# Side-chain swaps in a minibinder against 7,8-dihydroneopterin aldolase

The target is 7,8-dihydroneopterin aldolase from Bacteroidales.

Target sequence: MKLMTSYILLQGLHFHARIGVGEQERIVGNEYVLDLRLGYPFAGAMESDNVVDTLNYAEVFNVVREVMNRPVRLLEAVAGSIVEELCGQFPKIESIDLKLVKLNPPMGADSDGAGVELHLINDKTKV

Starting binder sequence: MSYAEVREILERMRPFITPRYYESQLRSARRAESEGELEKVGAAFQEQLDVAEARGADALRAFVQ

Predicted starting complex, target first:
């Protein structure tokens, strides 16, 4: 049997974070939800039953939490920082699908959320 | 500033904001209480209310974004 792809999921991570162009948003903060789908080669852990052979989602959460605590203006910048930190700290990550949504945004319409989504391949090749 | 005072400011903001935004800001006020930040957050809400009462909901939305 040959494993083609495998993913670690952190879904529905809720944060209160101080992200926003406006000073008021950064002072008061907003609620955010983060969904992550991380391509990771954990076939070894399927056999070994050993946590060292997989990606520890608790460690992933700690990285994400640290980035979310940074006072920044743009969700795009937060998303970029998350993917940069994850790929840097966990080089075996092969891909990242990320969705980051501000809940209940201060829009004229009564909206569930507004946010950003990205999909990337960790292209750390030697070419 | 107390949680009750901050909540009163939010109640006065209701005519200018959506129900979902009101509920989210109320949760932020409760978090500010638990984190010892009611003075700062309450001052921010008061400034928002002043904008809303002087210039209306559209101005408030621009102000908070």
């Amino acid at each position: 049997m040959k494993l083609m792809t495998s993913y670690i999921l952190l879904q529905g991570l809720h944060f209160h974070a101080r992200i926003g162009v406006g000073e008021q948003e950064r002072i008061v903060g907003n609620e955010y939800v983060l969904d992550l789908r991380l391509g990771y080669p954990f076939a070894g852990a399927m056999e070994s039953d050993n946590v060292v052979d997989t990606l520890n989602y608790a460690e992933v959460f700690n990285v994400v939490r640290e980035v979310m605590n940074r006072p920044v203006r743009l969700l795009e910048a937060v998303a970029g920082s998350i993917v940069e930190e994850l790929c840097g700290q966990f080089p075996k990550i092969e891909s990242i699908d990320l969705k980051l949504v501000k809940l209940n945004p201060p829009m004229g319409a009564d909206s569930d959320g507004a946010g950003v989504e990205l999909h990337l391949i960790n292209d750390k090749t030697k070419v | 500033m107390s949680y009750a005072e901050v909540r009163e400011i939010l109640e006065r903001m209701r005519p200018f904001i959506t129900p979902r935004y009101y509920e989210s800001q109320l949760r932020s006020a409760r978090r500010a209480e638990s984190e010892g930040e009611l003075e700062k957050v309450g001052a921010a809400f008061q400034e928002q209310l002043d904008v809303a009462e002087a210039r209306g909901a559209d101005a408030l939305r621009a102000f908070v974004q």

All structures and outcomes below come from a structural model and are plausible predictions that no experiment has checked.

## Contacts around the target's Pro106 loop

Gln65Val is predicted to bind worse than the starting design, which remains the baseline. The binder's terminal glutamine hydrogen-bonds to the backbone of target Pro106, while its main chain pairs with target Gly22. With valine, the model cannot place the binder reliably, perhaps because this side chain offers no hydrogen bond.

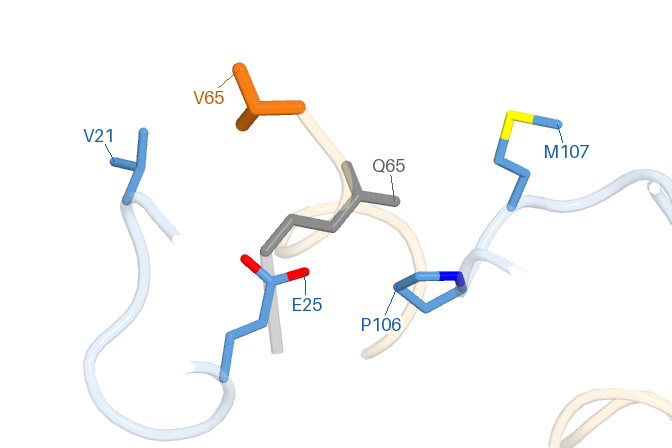
Gln65Val, overlaid on the earlier pose near target Val21, Glu25, Pro106 and Met107, with the old side chain gray, the new one orange and target residues blue. The close-ups each come from a single predicted structure, whose polar contacts are dashed; some don't hold up in repeat predictions, and the text doesn't count them.

Thr18Pro/Gln25Arg is predicted to improve binding and becomes the baseline. Proline gives up threonine's hydrogen bond to target Asp110 but still rests against it, and binder Pro19 and Arg20 make new contacts with that aspartate. Where glutamine only grazed target Val28, the longer arginine hydrogen-bonds to target Asn30 and the Gly29 backbone. Either swap could account for the gain.

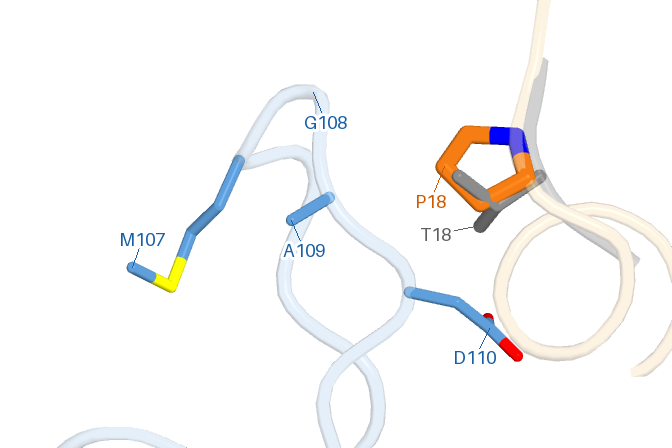
Thr18Pro beside target Met107, Gly108, Ala109 and Asp110.

Tyr21Lys is predicted to be severely damaging and is dropped. The tyrosine lies against target Pro106, and with lysine no dependable binding arrangement emerges. Aromatic rings stack well on proline, and a flexible, charged chain is probably a poor substitute.

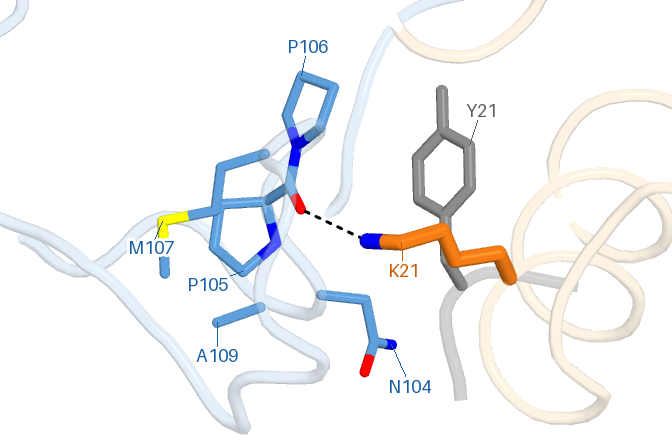
Tyr21Lys near target Asn104, Pro105, Pro106, Met107 and Ala109.

## The target's Gln24 helix and its polar surroundings

Glu47Val is predicted to bind much better and is carried forward. Valine replaces a hydrogen bond to target Gln24 with nonpolar contact. Binder Ala44 now meets Gln24 too, Val41 reaches target Val28, and the Gln65 main chain pairs with target Val21. Some contacts disappear, including the salt bridge from binder Glu35 to target Arg18 and the hydrogen bond from binder Gln48 to Gln24. A compact, uncharged side chain may let the helices settle together more snugly.

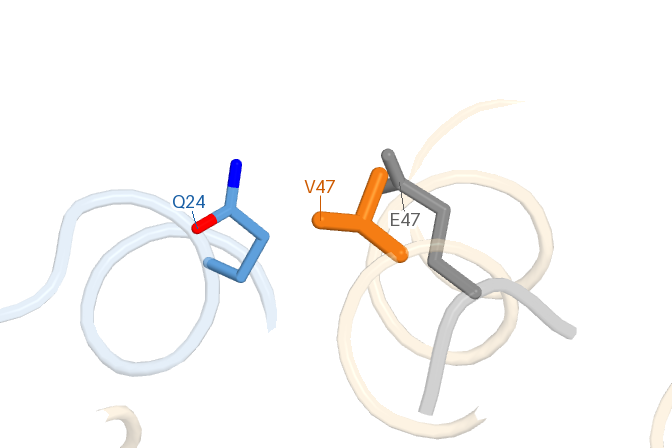
Glu47Val next to target Gln24.

Tyr21Asp/Arg31Leu is predicted to impair binding greatly, so the baseline stands. In the baseline, the tyrosine hydrogen-bonds to target Glu25 and leans on Glu25, Pro105 and Pro106, while the arginine lies along target His16. The variant's placement is uncertain. Losing the ring and bringing an acid toward Glu25 could explain this, although the leucine may contribute.

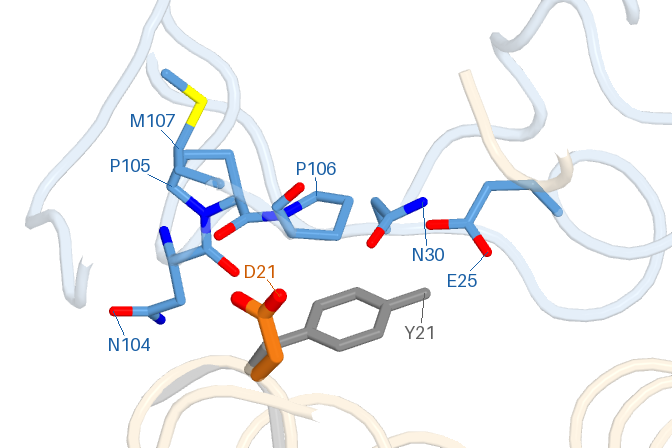
Tyr21Asp, overlaid on the earlier pose, with target Glu25, Asn30, Asn104, Pro105, Pro106 and Met107.

Arg20Lys is predicted to be advantageous and joins the baseline. Lysine keeps arginine's contact with target Asn104 and Asp110, its main-chain hydrogen bond to Asp110 and its salt bridge to Asp112, but loses the salt bridge to Asp110. A positive charge still faces this acidic patch, yet the contacts do not explain why lysine is preferred.

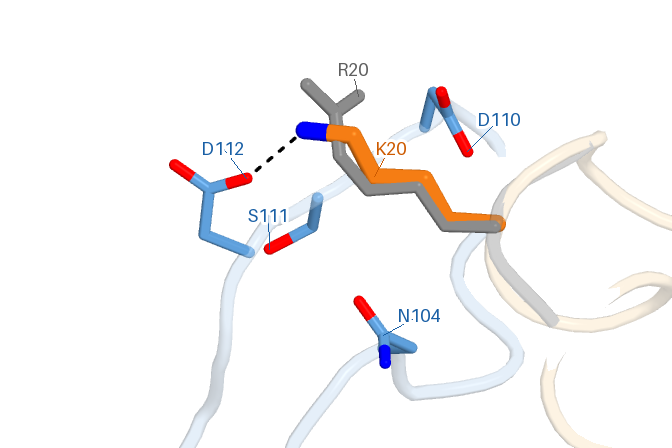
Arg20Lys among target Asn104, Asp110, Ser111 and Asp112.

The Ala44Gly/Phe45Leu variant is predicted to bind much worse and is set aside. Alanine fits against target Gln24 and Ile27, whereas glycine only skims Gln24 and Val28. Leucine retains phenylalanine's contact with target Val28. Both swaps shrink the nonpolar surface, and glycine tends to loosen helices, so either or both may be responsible.

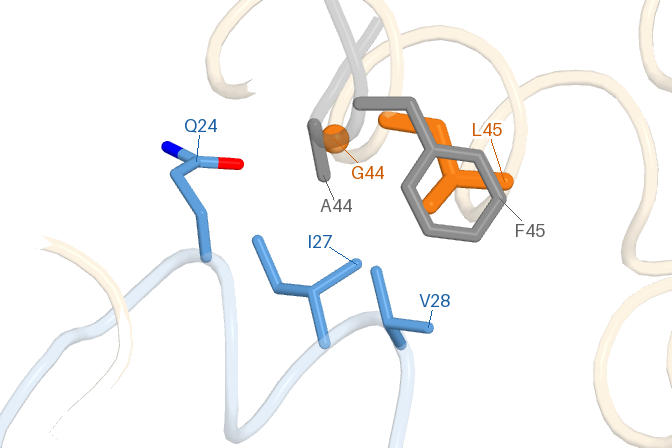
Ala44Gly/Phe45Leu facing target Gln24, Ile27 and Val28.

Glu37Asp is predicted to impair binding, and the glutamate stays. Both acids form a salt bridge with target Arg18, so the contacts reveal no clear cause. Aspartate's shorter reach or weaker preference for helices might matter.

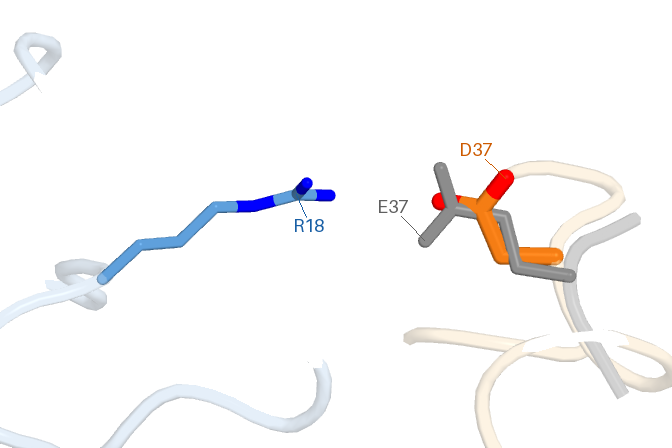
Glu37Asp opposite target Arg18.

## The target's Glu25–Glu31 stretch and neighboring prolines

Arg61Gln/Val64Tyr is predicted to be highly damaging and is not retained. Arginine runs along target Pro106, Met107 and Gly108, but glutamine merely brushes this loop. Tyrosine preserves valine's contacts with target Glu25 and Pro106 and adds a main-chain hydrogen bond to target Lys102, while binder Gln48 loses its bond to Glu25. Reduced loop coverage or the bulk of the new ring may outweigh the added bond.

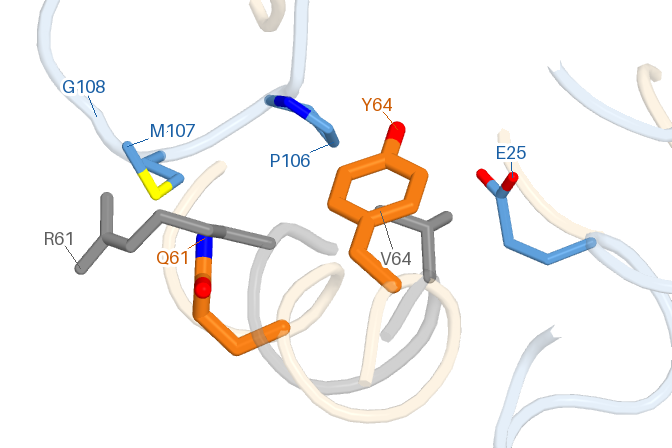
Arg61Gln/Val64Tyr with target Glu25, Pro106, Met107 and Gly108.

For Pro19His/Arg25Glu, binding is predicted to be much worse, and the baseline is unchanged. Histidine trades proline's close contact with target Asp110 for a main-chain hydrogen bond. Glutamate loses arginine's bonds to target Gly29 and Asn30 and finds no lasting partner. Binder Tyr21, Val41 and Ala44 also lose contacts with the target helix. An acid near target Glu25 is a plausible cause, though the swaps are not separated.

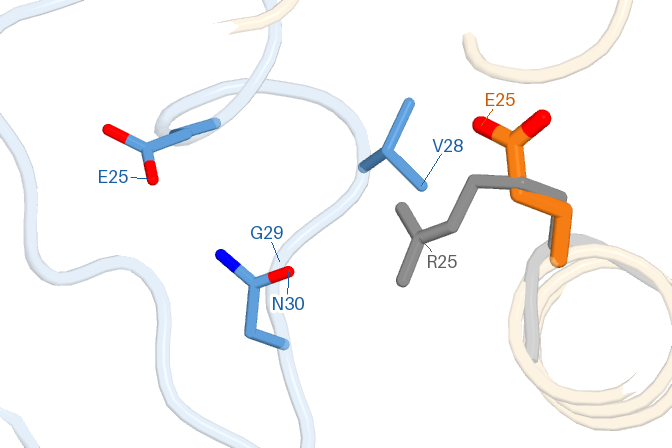
Arg25Glu near target Glu25, Val28, Gly29 and Asn30.

Arg27Leu is predicted to impair binding sharply and is discarded. Leucine still touches target Glu31 but cannot reproduce arginine's salt bridge with it. New hydrogen bonds from binder Ser28 and Gln65 to the target backbone do not compensate, suggesting that the charge pair is important.

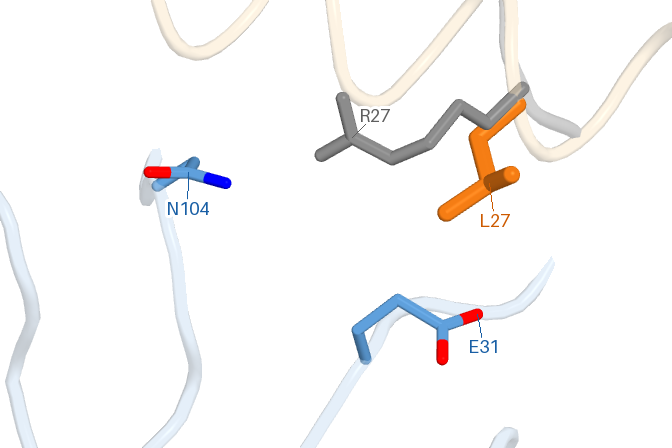
Arg27Leu beside target Glu31 and Asn104.

Tyr21Glu/Lys40Met is predicted to bind far worse, and neither swap is kept. Methionine removes a positive charge that lies against target Ile27 and close to target Arg18, which could in principle help. Glutamate, however, removes the ring from target Pro105 and Pro106 and brings a like charge toward target Glu25. The model finds no convincing arrangement, as with the earlier tyrosine replacements.

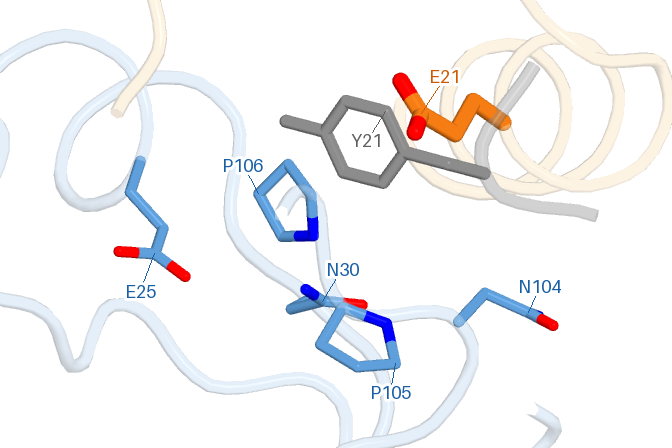
Tyr21Glu with target Glu25, Asn30, Asn104, Pro105 and Pro106.

Tyr21Val is predicted to be very damaging, so the tyrosine remains. The binder's placement again becomes unreliable, this time with a single, uncharged replacement. Unsuitable charge therefore cannot be the whole explanation. More likely, the site needs the ring against the target's prolines, the hydroxyl bonded to target Glu25, or both.

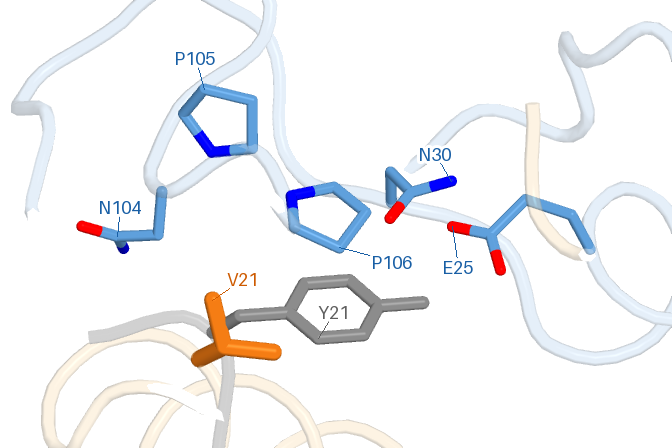
Tyr21Val with target Glu25, Asn30, Asn104, Pro105 and Pro106.

## The target's Met107 loop and the His16 and Glu31 strands

Pro18Asp/Ser24Lys is predicted to be tolerated, with essentially no change in binding, and the baseline is kept. Aspartate preserves proline's contacts with target Ala109 and Asp110 and hydrogen-bonds to the backbone of Met107, Gly108 and Ala109. Serine hardly reaches the target, whereas lysine lies against target Glu31 and Asn104 and bonds to Asn30 and the Leu103 and Asn104 backbone. The cost of stripping water from these charged groups may cancel the benefit of their new bonds.

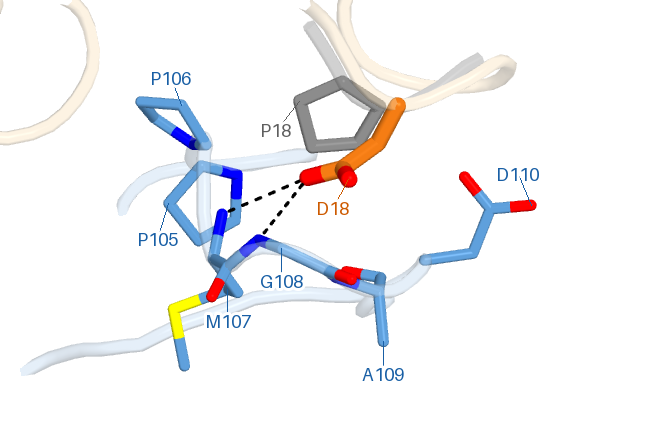
Pro18Asp along the target loop from Pro105 to Asp110.

Lys40Ala/Arg61Leu is predicted to bind better and becomes the baseline. Alanine gives up most of lysine's contact with target Ile27 but removes the like charge near target Arg18. Leucine covers target Pro106 and Met107 without reaching Gly108, and binder Gln65 hydrogen-bonds to the Pro106 backbone. Relief of repulsion and a better nonpolar match are both reasonable explanations, and neither is isolated.

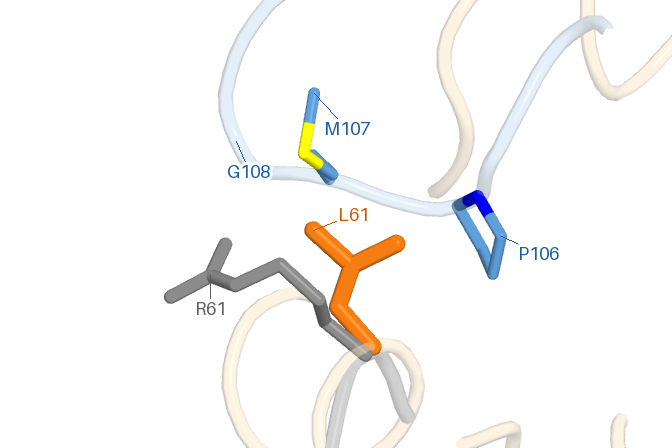
Arg61Leu beside target Pro106, Met107 and Gly108.

Ser28Tyr is predicted to bind considerably worse and is not adopted. Serine lightly touches target Val28 and Gly29. Tyrosine spreads over these and target His16, Asn30 and Glu31, hydrogen-bonding to the Glu31 backbone. Meanwhile, binder Pro18 loses contact with target Ala109, Tyr21 with Pro105, and Gln48 its bond to Glu25. The large ring may wedge the binder away from more valuable contacts.

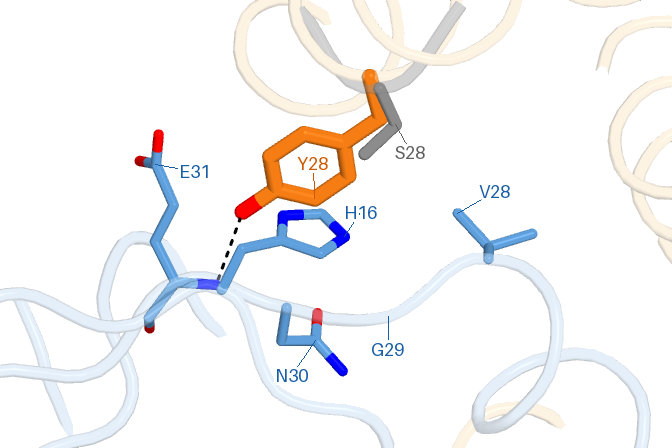
Ser28Tyr with target His16, Val28, Gly29, Asn30 and Glu31.

Arg31Glu is predicted to impair binding severely, and the arginine is retained. Arginine lies against target His16 and hydrogen-bonds to it, whereas glutamate loses these contacts and sits close to the target's own Glu31. The salt bridge from binder Arg27 to that target glutamate also disappears. Repulsion probably adds to the cost of losing the histidine contact.

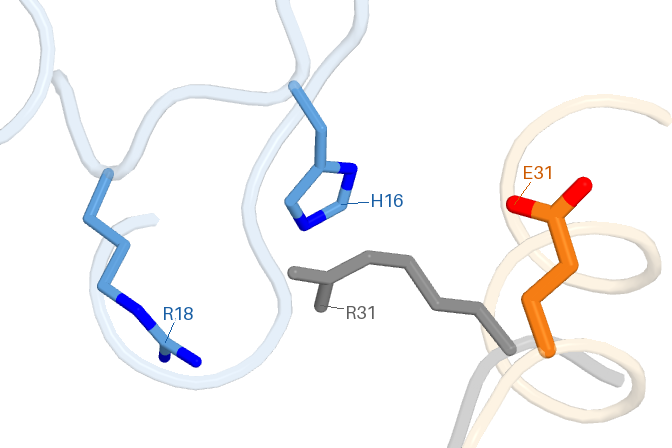
Arg31Glu near target His16 and Arg18.

## The interface as a whole

The best design carries Thr18Pro/Arg20Lys/Gln25Arg/Lys40Ala/Glu47Val/Arg61Leu. It is predicted to bind much better than the starting design, and its interface is modelled with confidence.

Final binder sequence: MSYAEVREILERMRPFIPPKYYESRLRSARRAESEGELEAVGAAFQVQLDVAEARGADALLAFVQ

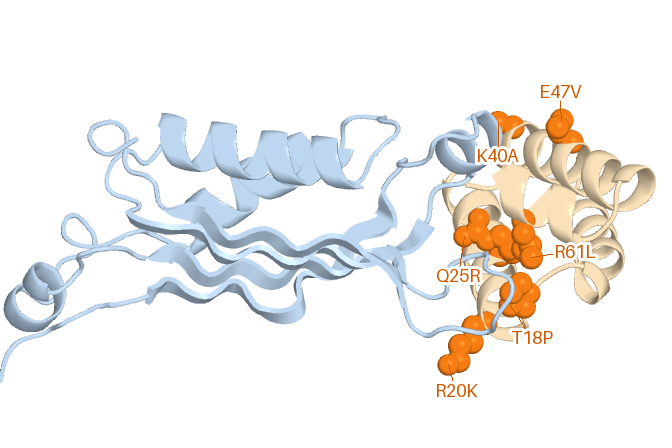
The final complex, with the target pale blue, the binder pale orange and side chains that differ from the start shown as orange spheres.

The predictions favor a binder that covers the target's Pro106 loop and Gln24 helix with well-fitted side chains and matches the charges around them. At binder position 21 they favor tyrosine, which meets target Pro105, Pro106 and Glu25. Binder Gln65 supplies a hydrogen bond to the same loop, and nonpolar Leu61 and Val64 lie alongside it. Against the target helix, compact Val47 is preferred to glutamate, with binder Ala44 and Phe45 best left intact as a pair.

Positive side chains appear to suit binder positions 20, 25, 27 and 31, facing target Asp112, Glu25 and Asn30, Glu31, and His16, respectively. Near target Arg18, the predictions favor glutamate at binder position 37 and, less certainly, a small neutral residue at 40. They argue against replacing binder Tyr21, placing acids at 25 or 31, removing the charge at 27, or putting a bulky ring at 28, where added contact comes with losses elsewhere.